Client: Here are an acylphosphatase from an unclassified Spirochaetota bacterium and a nanobody designed against it.

Target: MARRLILHGRVQGVCCRQYCSTYARNMGLSGAATNLYDGTVEVLLDTDDGIAIERYISALESNPRRVQFYGMIESIDSVDYTGAVRGDYRF

Starting nanobody: DVQLQASGGGSVQAGGSLRLSCVASQNISSFLSIGWYRQVPGSQRERVALIAKDETDIAGSVEGRFTISRDNAKNSIYLQMNNLKPEDSAVYYCRALYKSIYWGQGTQVTVSS

Predicted complex (target, then binder):
Amino acid sequence: MARRLILHGRVQGVCCRQYCSTYARNMGLSGAATNLYDGTVEVLLDTDDGIAIERYISALESNPRRVQFYGMIESIDSVDYTGAVRGDYRF
Amino acid sequence: DVQLQASGGGSVQAGGSLRLSCVASQNISSFLSIGWYRQVPGSQRERVALIAKDETDIAGSVEGRFTISRDNAKNSIYLQMNNLKPEDSAVYYCRALYKSIYWGQGTQVTVSS
Repeated sequence: MARRLILHGRVQGVCCRQYCSTYARNMGLSGAATNLYDGTVEVLLDTDDGIAIERYISALESNPRRVQFYGMIESIDSVDYTGAVRGDYRF
Repeated sequence: DVQLQASGGGSVQAGGSLRLSCVASQNISSFLSIGWYRQVPGSQRERVALIAKDETDIAGSVEGRFTISRDNAKNSIYLQMNNLKPEDSAVYYCRALYKSIYWGQGTQVTVSS
């Protein structure tokens, strides 16, 4: 069971996938991040732990560890995902 | 779609208590999580308290003062806020993580010194 996040904002060409990976690894979460053709970033998390997902989303939005990131996440959509956990930037 | 109706906000003096309620339009036991966020104008929404299955998560800034609980029979969650401080003043939002992210309308909490 996995979770699909769609990150909106200035999120491509700004180290966003590495940023997402850094927080996922800090929290022991597996998944992948992918630049989508519509300018968003997709993050797939290989978990159905609701509190872990919420902590991850909060971390991306507030950047409490001041991880280097040159863009801005304006919103995050979250939906269920039943496919393979694959992407451009695995973690 | 999930609808969330929050209530219980108001004005209170520092040291006082308030209890927020959020009623969902469907069975909350099926949500991955449900809980409370708050927002002060000009800031991002801040996670306050979440409840999922058998676990809760309370933000450090309110730990020991706020308690989250649920009543599955009423499809409701509650936020008991004790020993309120002026910095707790914010619009409080109910939020559920299910098939998507769902937000309720905010309820204003104002704590005066």

How does the nanobody sit?

Consultant: Mainly against a helical stretch of the target, with CDR3 reaching the strand residues R3 and S78. Binder S33, Y37 and R95 make polar contacts with target E54, while CDR2 lies over target I51. Numbering is sequential along each chain, not by an antibody scheme. All structures and outcomes here are computed, and none is confirmed by experiment.

Client: What does S33G do in CDR1?

Consultant: It is computed to be unfavorable. The serine packs against target G50 and hydrogen-bonds to E54, whereas glycine holds no steady contact. Removing the side chain probably leaves a gap.

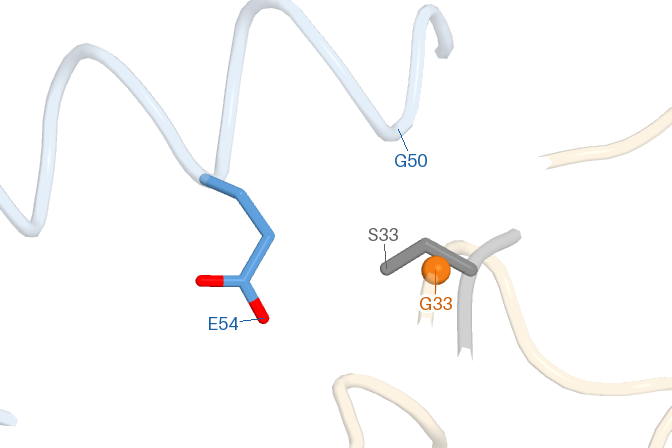
S33G near target G50 and E54, with the old side chain gray, the new one orange and target residues blue. Here and below, any dashes link polar atoms that lie close in one sampled model; some don't hold up in repeat predictions, and the text doesn't count them.

Client: And S33D?

Consultant: Predicted affinity falls sharply, and the variant has no reliable pose. Aspartate would put a negative charge beside target E54, so repulsion is a likely cause.

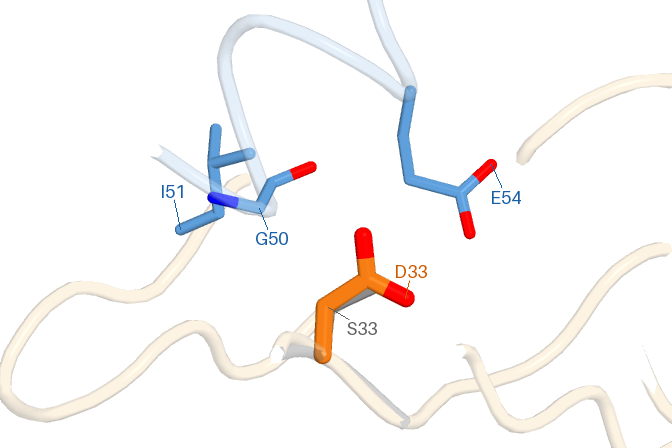
S33D laid onto the baseline pose, with target G50, I51 and E54.

Client: What about Y98L in CDR3?

Consultant: It ranks about level with the baseline. The tyrosine's backbone hydrogen bond to target R3 disappears, and leucine only grazes R3 and S78. Neither that bond nor the ring seems essential.

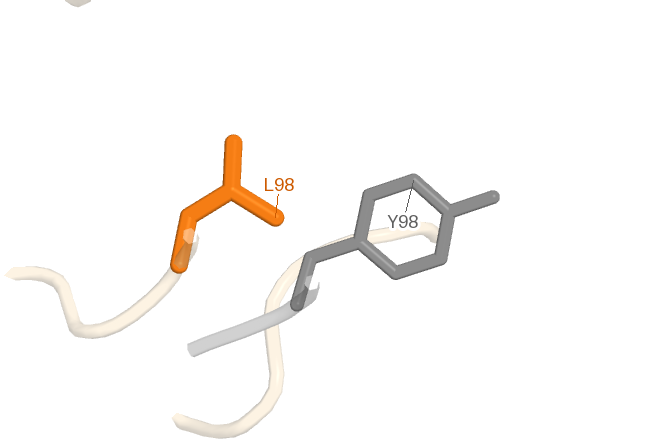
Close-up of Y98L, with no target residue near enough to draw.

Client: How does D57F fare in CDR2?

Consultant: It is far inferior by the score, with no dependable pose. The aspartate rests on target I51 and forms a salt bridge with R55. Phenylalanine cancels that charge pairing and adds bulk, and either could be responsible.

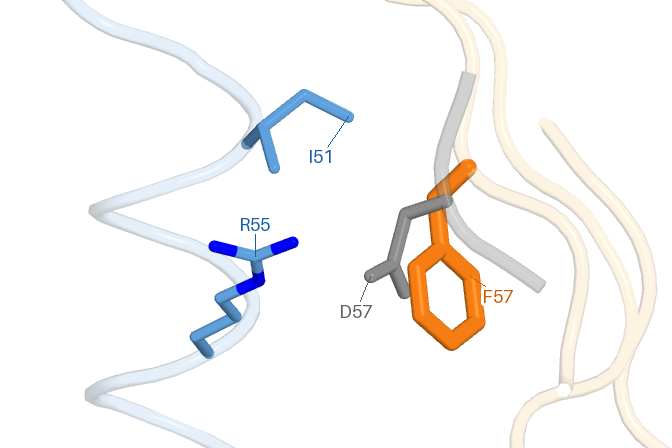
D57F with target I51 and R55.

Client: What happens with Y98K?

Consultant: Predicted affinity rises substantially, making this the new baseline. Lysine gives up the backbone bond to target R3 and merely brushes S78, so its own contacts don't explain the gain. Elsewhere, binder L32 now packs on target I53, while binder R47 loses its hydrogen bond to target S58. A shift in how the nanobody sits may contribute.

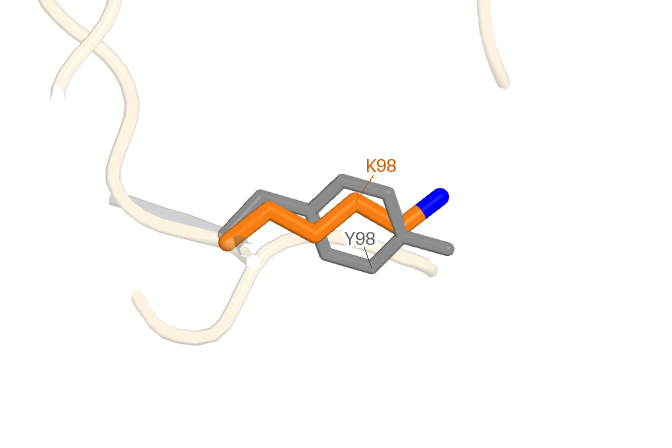
Y98K with the old binder laid onto the new pose and no target residue near enough to draw.

Client: With K98 in place, what about S100Q in the same loop?

Consultant: It ranks much lower. Serine lightly touches target I76 and D77, while glutamine only skims S78. Binder L32 loses target I53, and binder S33 loses its bond to target E54, suggesting that the longer side chain disturbs the wider fit.

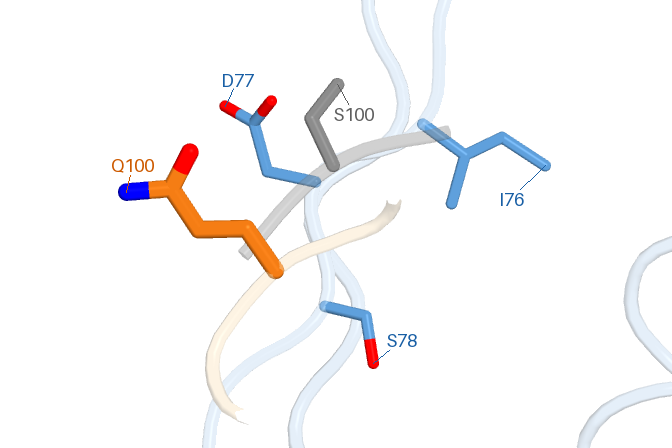
S100Q with target I76, D77 and S78.

Client: And K99P next door?

Consultant: That is expected to hurt considerably. K99 shares a backbone-to-backbone hydrogen bond with target S78. Proline still bonds to S78 and packs on V79 and D80, but binder L32 comes off target G50 and I53. Proline has no amide hydrogen and restricts the backbone, which may reshape the loop's pairing with the strand.

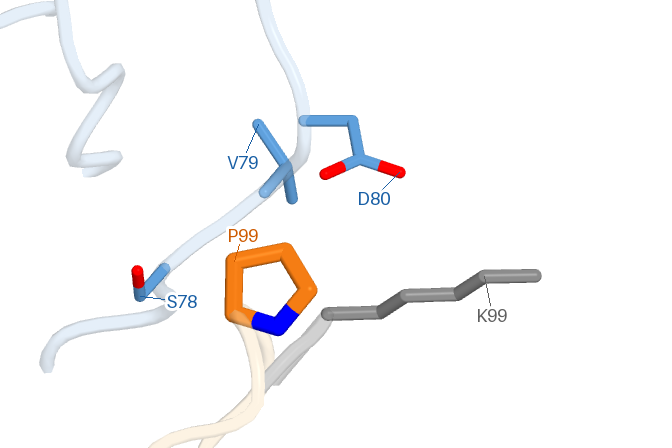
K99P with target S78, V79 and D80, the old binder laid onto the new pose.

Client: What does I51Q do in the binder's CDR2?

Consultant: It is computed to be strongly unfavorable. Both side chains make only glancing contact with the target's own I51, so the contacts offer no explanation. This position commonly faces a nanobody's core, where a polar group could unsettle the loop.

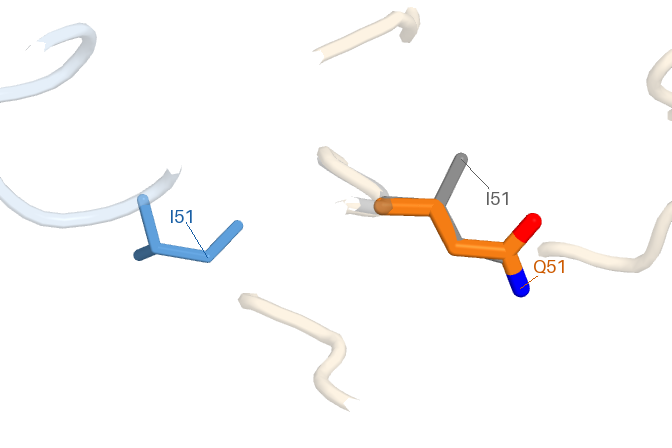
Binder substitution I51Q with target I51.

Client: How does S33G fare on this baseline?

Consultant: Predicted affinity falls steeply. Here the serine both hydrogen-bonds to target E54 and packs against it, and glycine does neither. An unfilled space or a floppier backbone could account for the drop.

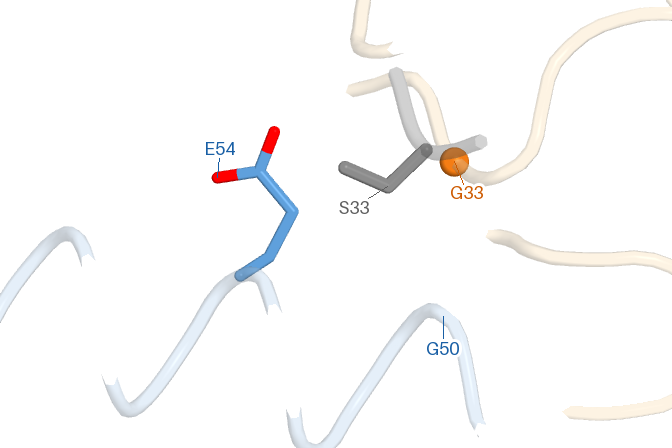
S33G in the K98 background, with target G50 and E54.

Client: What about its neighbor, L32P?

Consultant: The score is essentially unchanged, so leucine stays. It packs on target R3, G50 and I53, while proline keeps only R3. Binder S100 gains a hydrogen bond to the backbone of target I76, which may compensate.

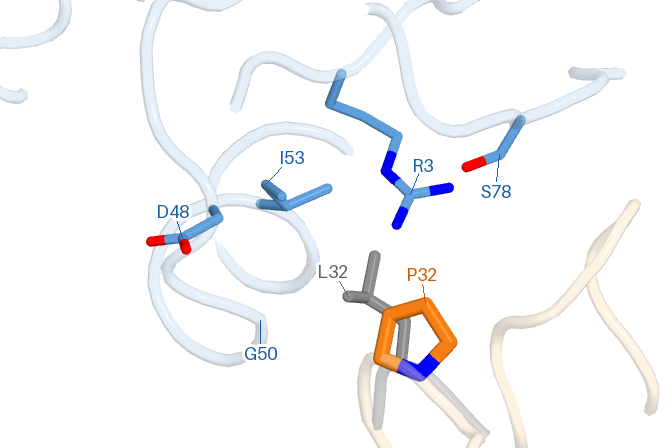
L32P with target R3, D48, G50, I53 and S78.

Client: And S100R?

Consultant: This variant is markedly inferior by the score. Serine's light contact with target I76 and D77 gives way to a faint one with S78 and V79, and arginine forms no salt bridge with D77. Binder L32 also loses its packing on target R3, G50 and I53. As with glutamine, size may be the problem.

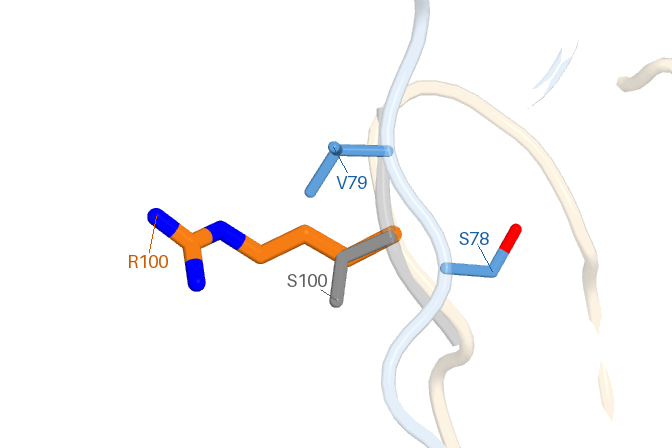
S100R with target S78 and V79, the old binder laid onto the new pose.

Client: What does E55K do in CDR2?

Consultant: It is computed to be favorable and becomes the baseline, alongside K98. The glutamate sits close to target D49, another negative charge, while lysine forms a salt bridge with it. Turning repulsion into attraction is the likely reason, since the other contacts hold steady.

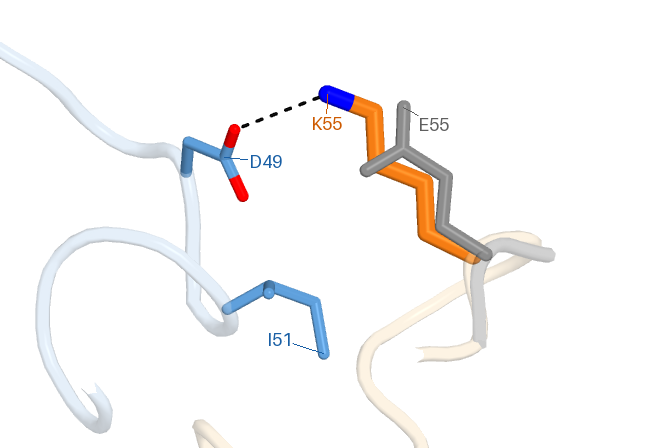
E55K with target D49 and I51.

Client: How about I101V in CDR3?

Consultant: Predicted affinity hardly moves, and isoleucine is retained. It packs on target I76, whereas the shorter valine just grazes I57, E61 and I76. Binder L97 picks up contact with target E54, perhaps offsetting the looser fit.

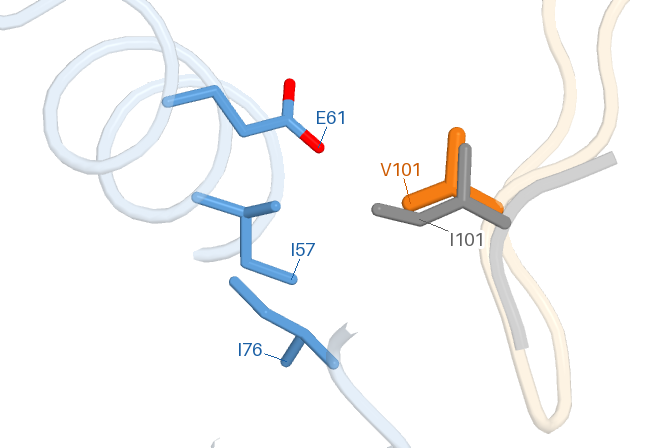
I101V with target I57, E61 and I76.

Client: And A52S in CDR2?

Consultant: It ranks about the same, so the baseline stands. Both residues pack against target G50 and I51. Serine is apparently small enough to fit, but its hydroxyl adds no bond to the target.

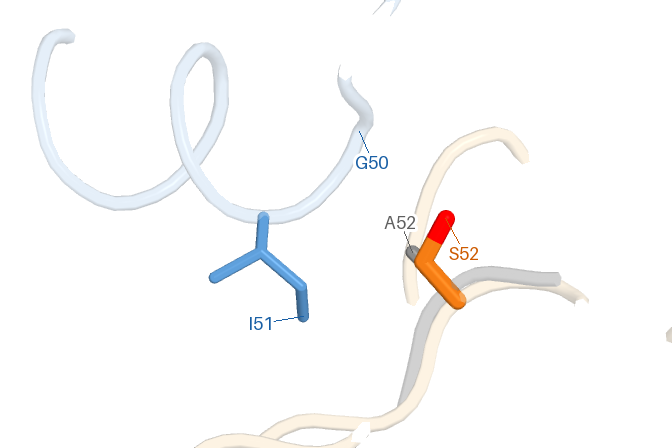
A52S with target G50 and I51.

Client: What happens with S33A?

Consultant: It is computed to be neutral and is not carried forward. Alanine loses the hydrogen bond to target E54 but still packs against it. Set beside glycine and aspartate, this suggests that a small, uncharged side chain matters more than the bond itself.

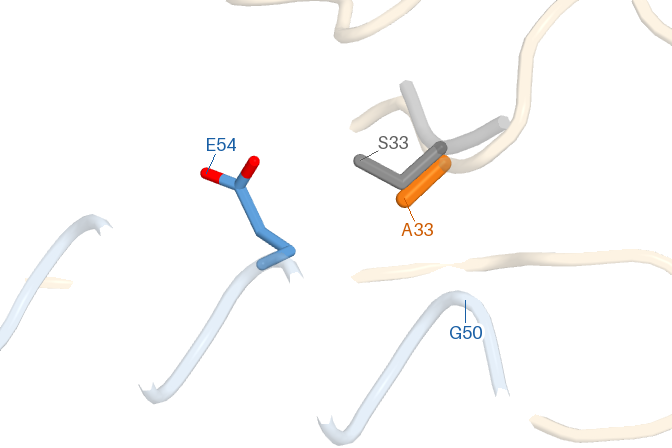
S33A with target G50 and E54.

Client: What about L32A?

Consultant: That is expected to hurt. Leucine's packing on target R3, G50 and I53 dwindles to a slight touch on R3 and G50, and binder S33 stops packing on target E54. Proline keeps R3 and is tolerated, so some nonpolar bulk here seems useful.

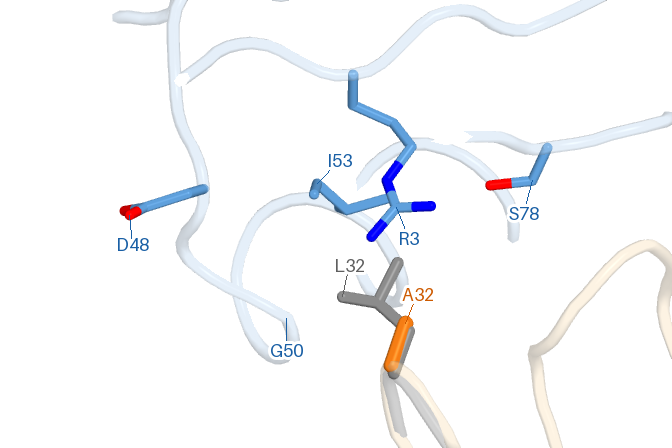
L32A with target R3, D48, G50, I53 and S78.

Client: And S100D?

Consultant: It ranks far lower. In this baseline, serine hydrogen-bonds to target D77, and aspartate replaces that bond with a like charge nearby. Repulsion probably adds to the cost at a position that also takes larger side chains poorly.

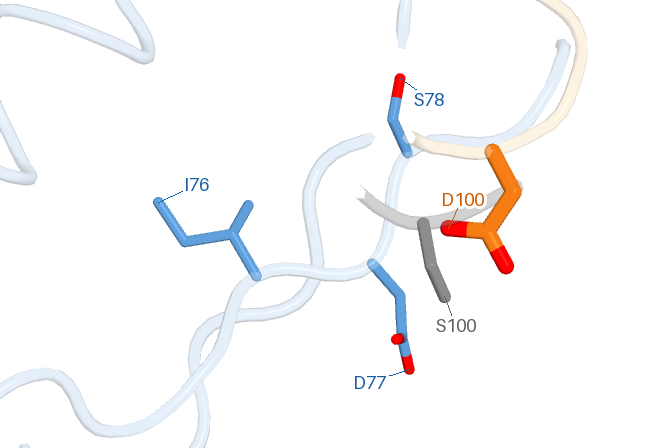
S100D with target I76, D77 and S78.

Client: Which design ranks highest overall?

Consultant: The one carrying Y98K and E55K. Its predicted affinity is far above the starting design's, and its interface is modelled with confidence.

Final nanobody: DVQLQASGGGSVQAGGSLRLSCVASQNISSFLSIGWYRQVPGSQRERVALIAKDKTDIAGSVEGRFTISRDNAKNSIYLQMNNLKPEDSAVYYCRALKKSIYWGQGTQVTVSS

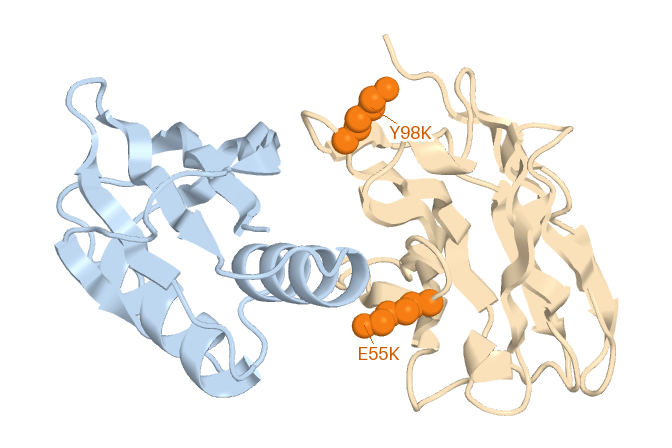
The final complex, with the target pale blue, the binder pale orange and the substituted side chains as orange spheres.

Client: So what does this target want from a binder?

Consultant: The predictions favor complementary charges around its helix: lysine at binder 55 for target D49, and aspartate at binder 57 for target R55. Binder Y37 and R95 also engage target E54, though no variant tests them. Packing on the helix comes with a sizable nonpolar residue at binder 32 and small, uncharged ones at 33 and 52.

Along the target's strand, they favor keeping K99's backbone bond to S78 and S100 beside D77, with isoleucine or valine at binder 101. They also prefer lysine at binder 98 and isoleucine at binder 51, for reasons the contacts leave open.

The things to avoid are acidic side chains facing target D49, E54 or D77, and, in the binder, alanine at 32, glycine at 33, glutamine at 51, phenylalanine at 57, proline at 99 and long side chains at 100.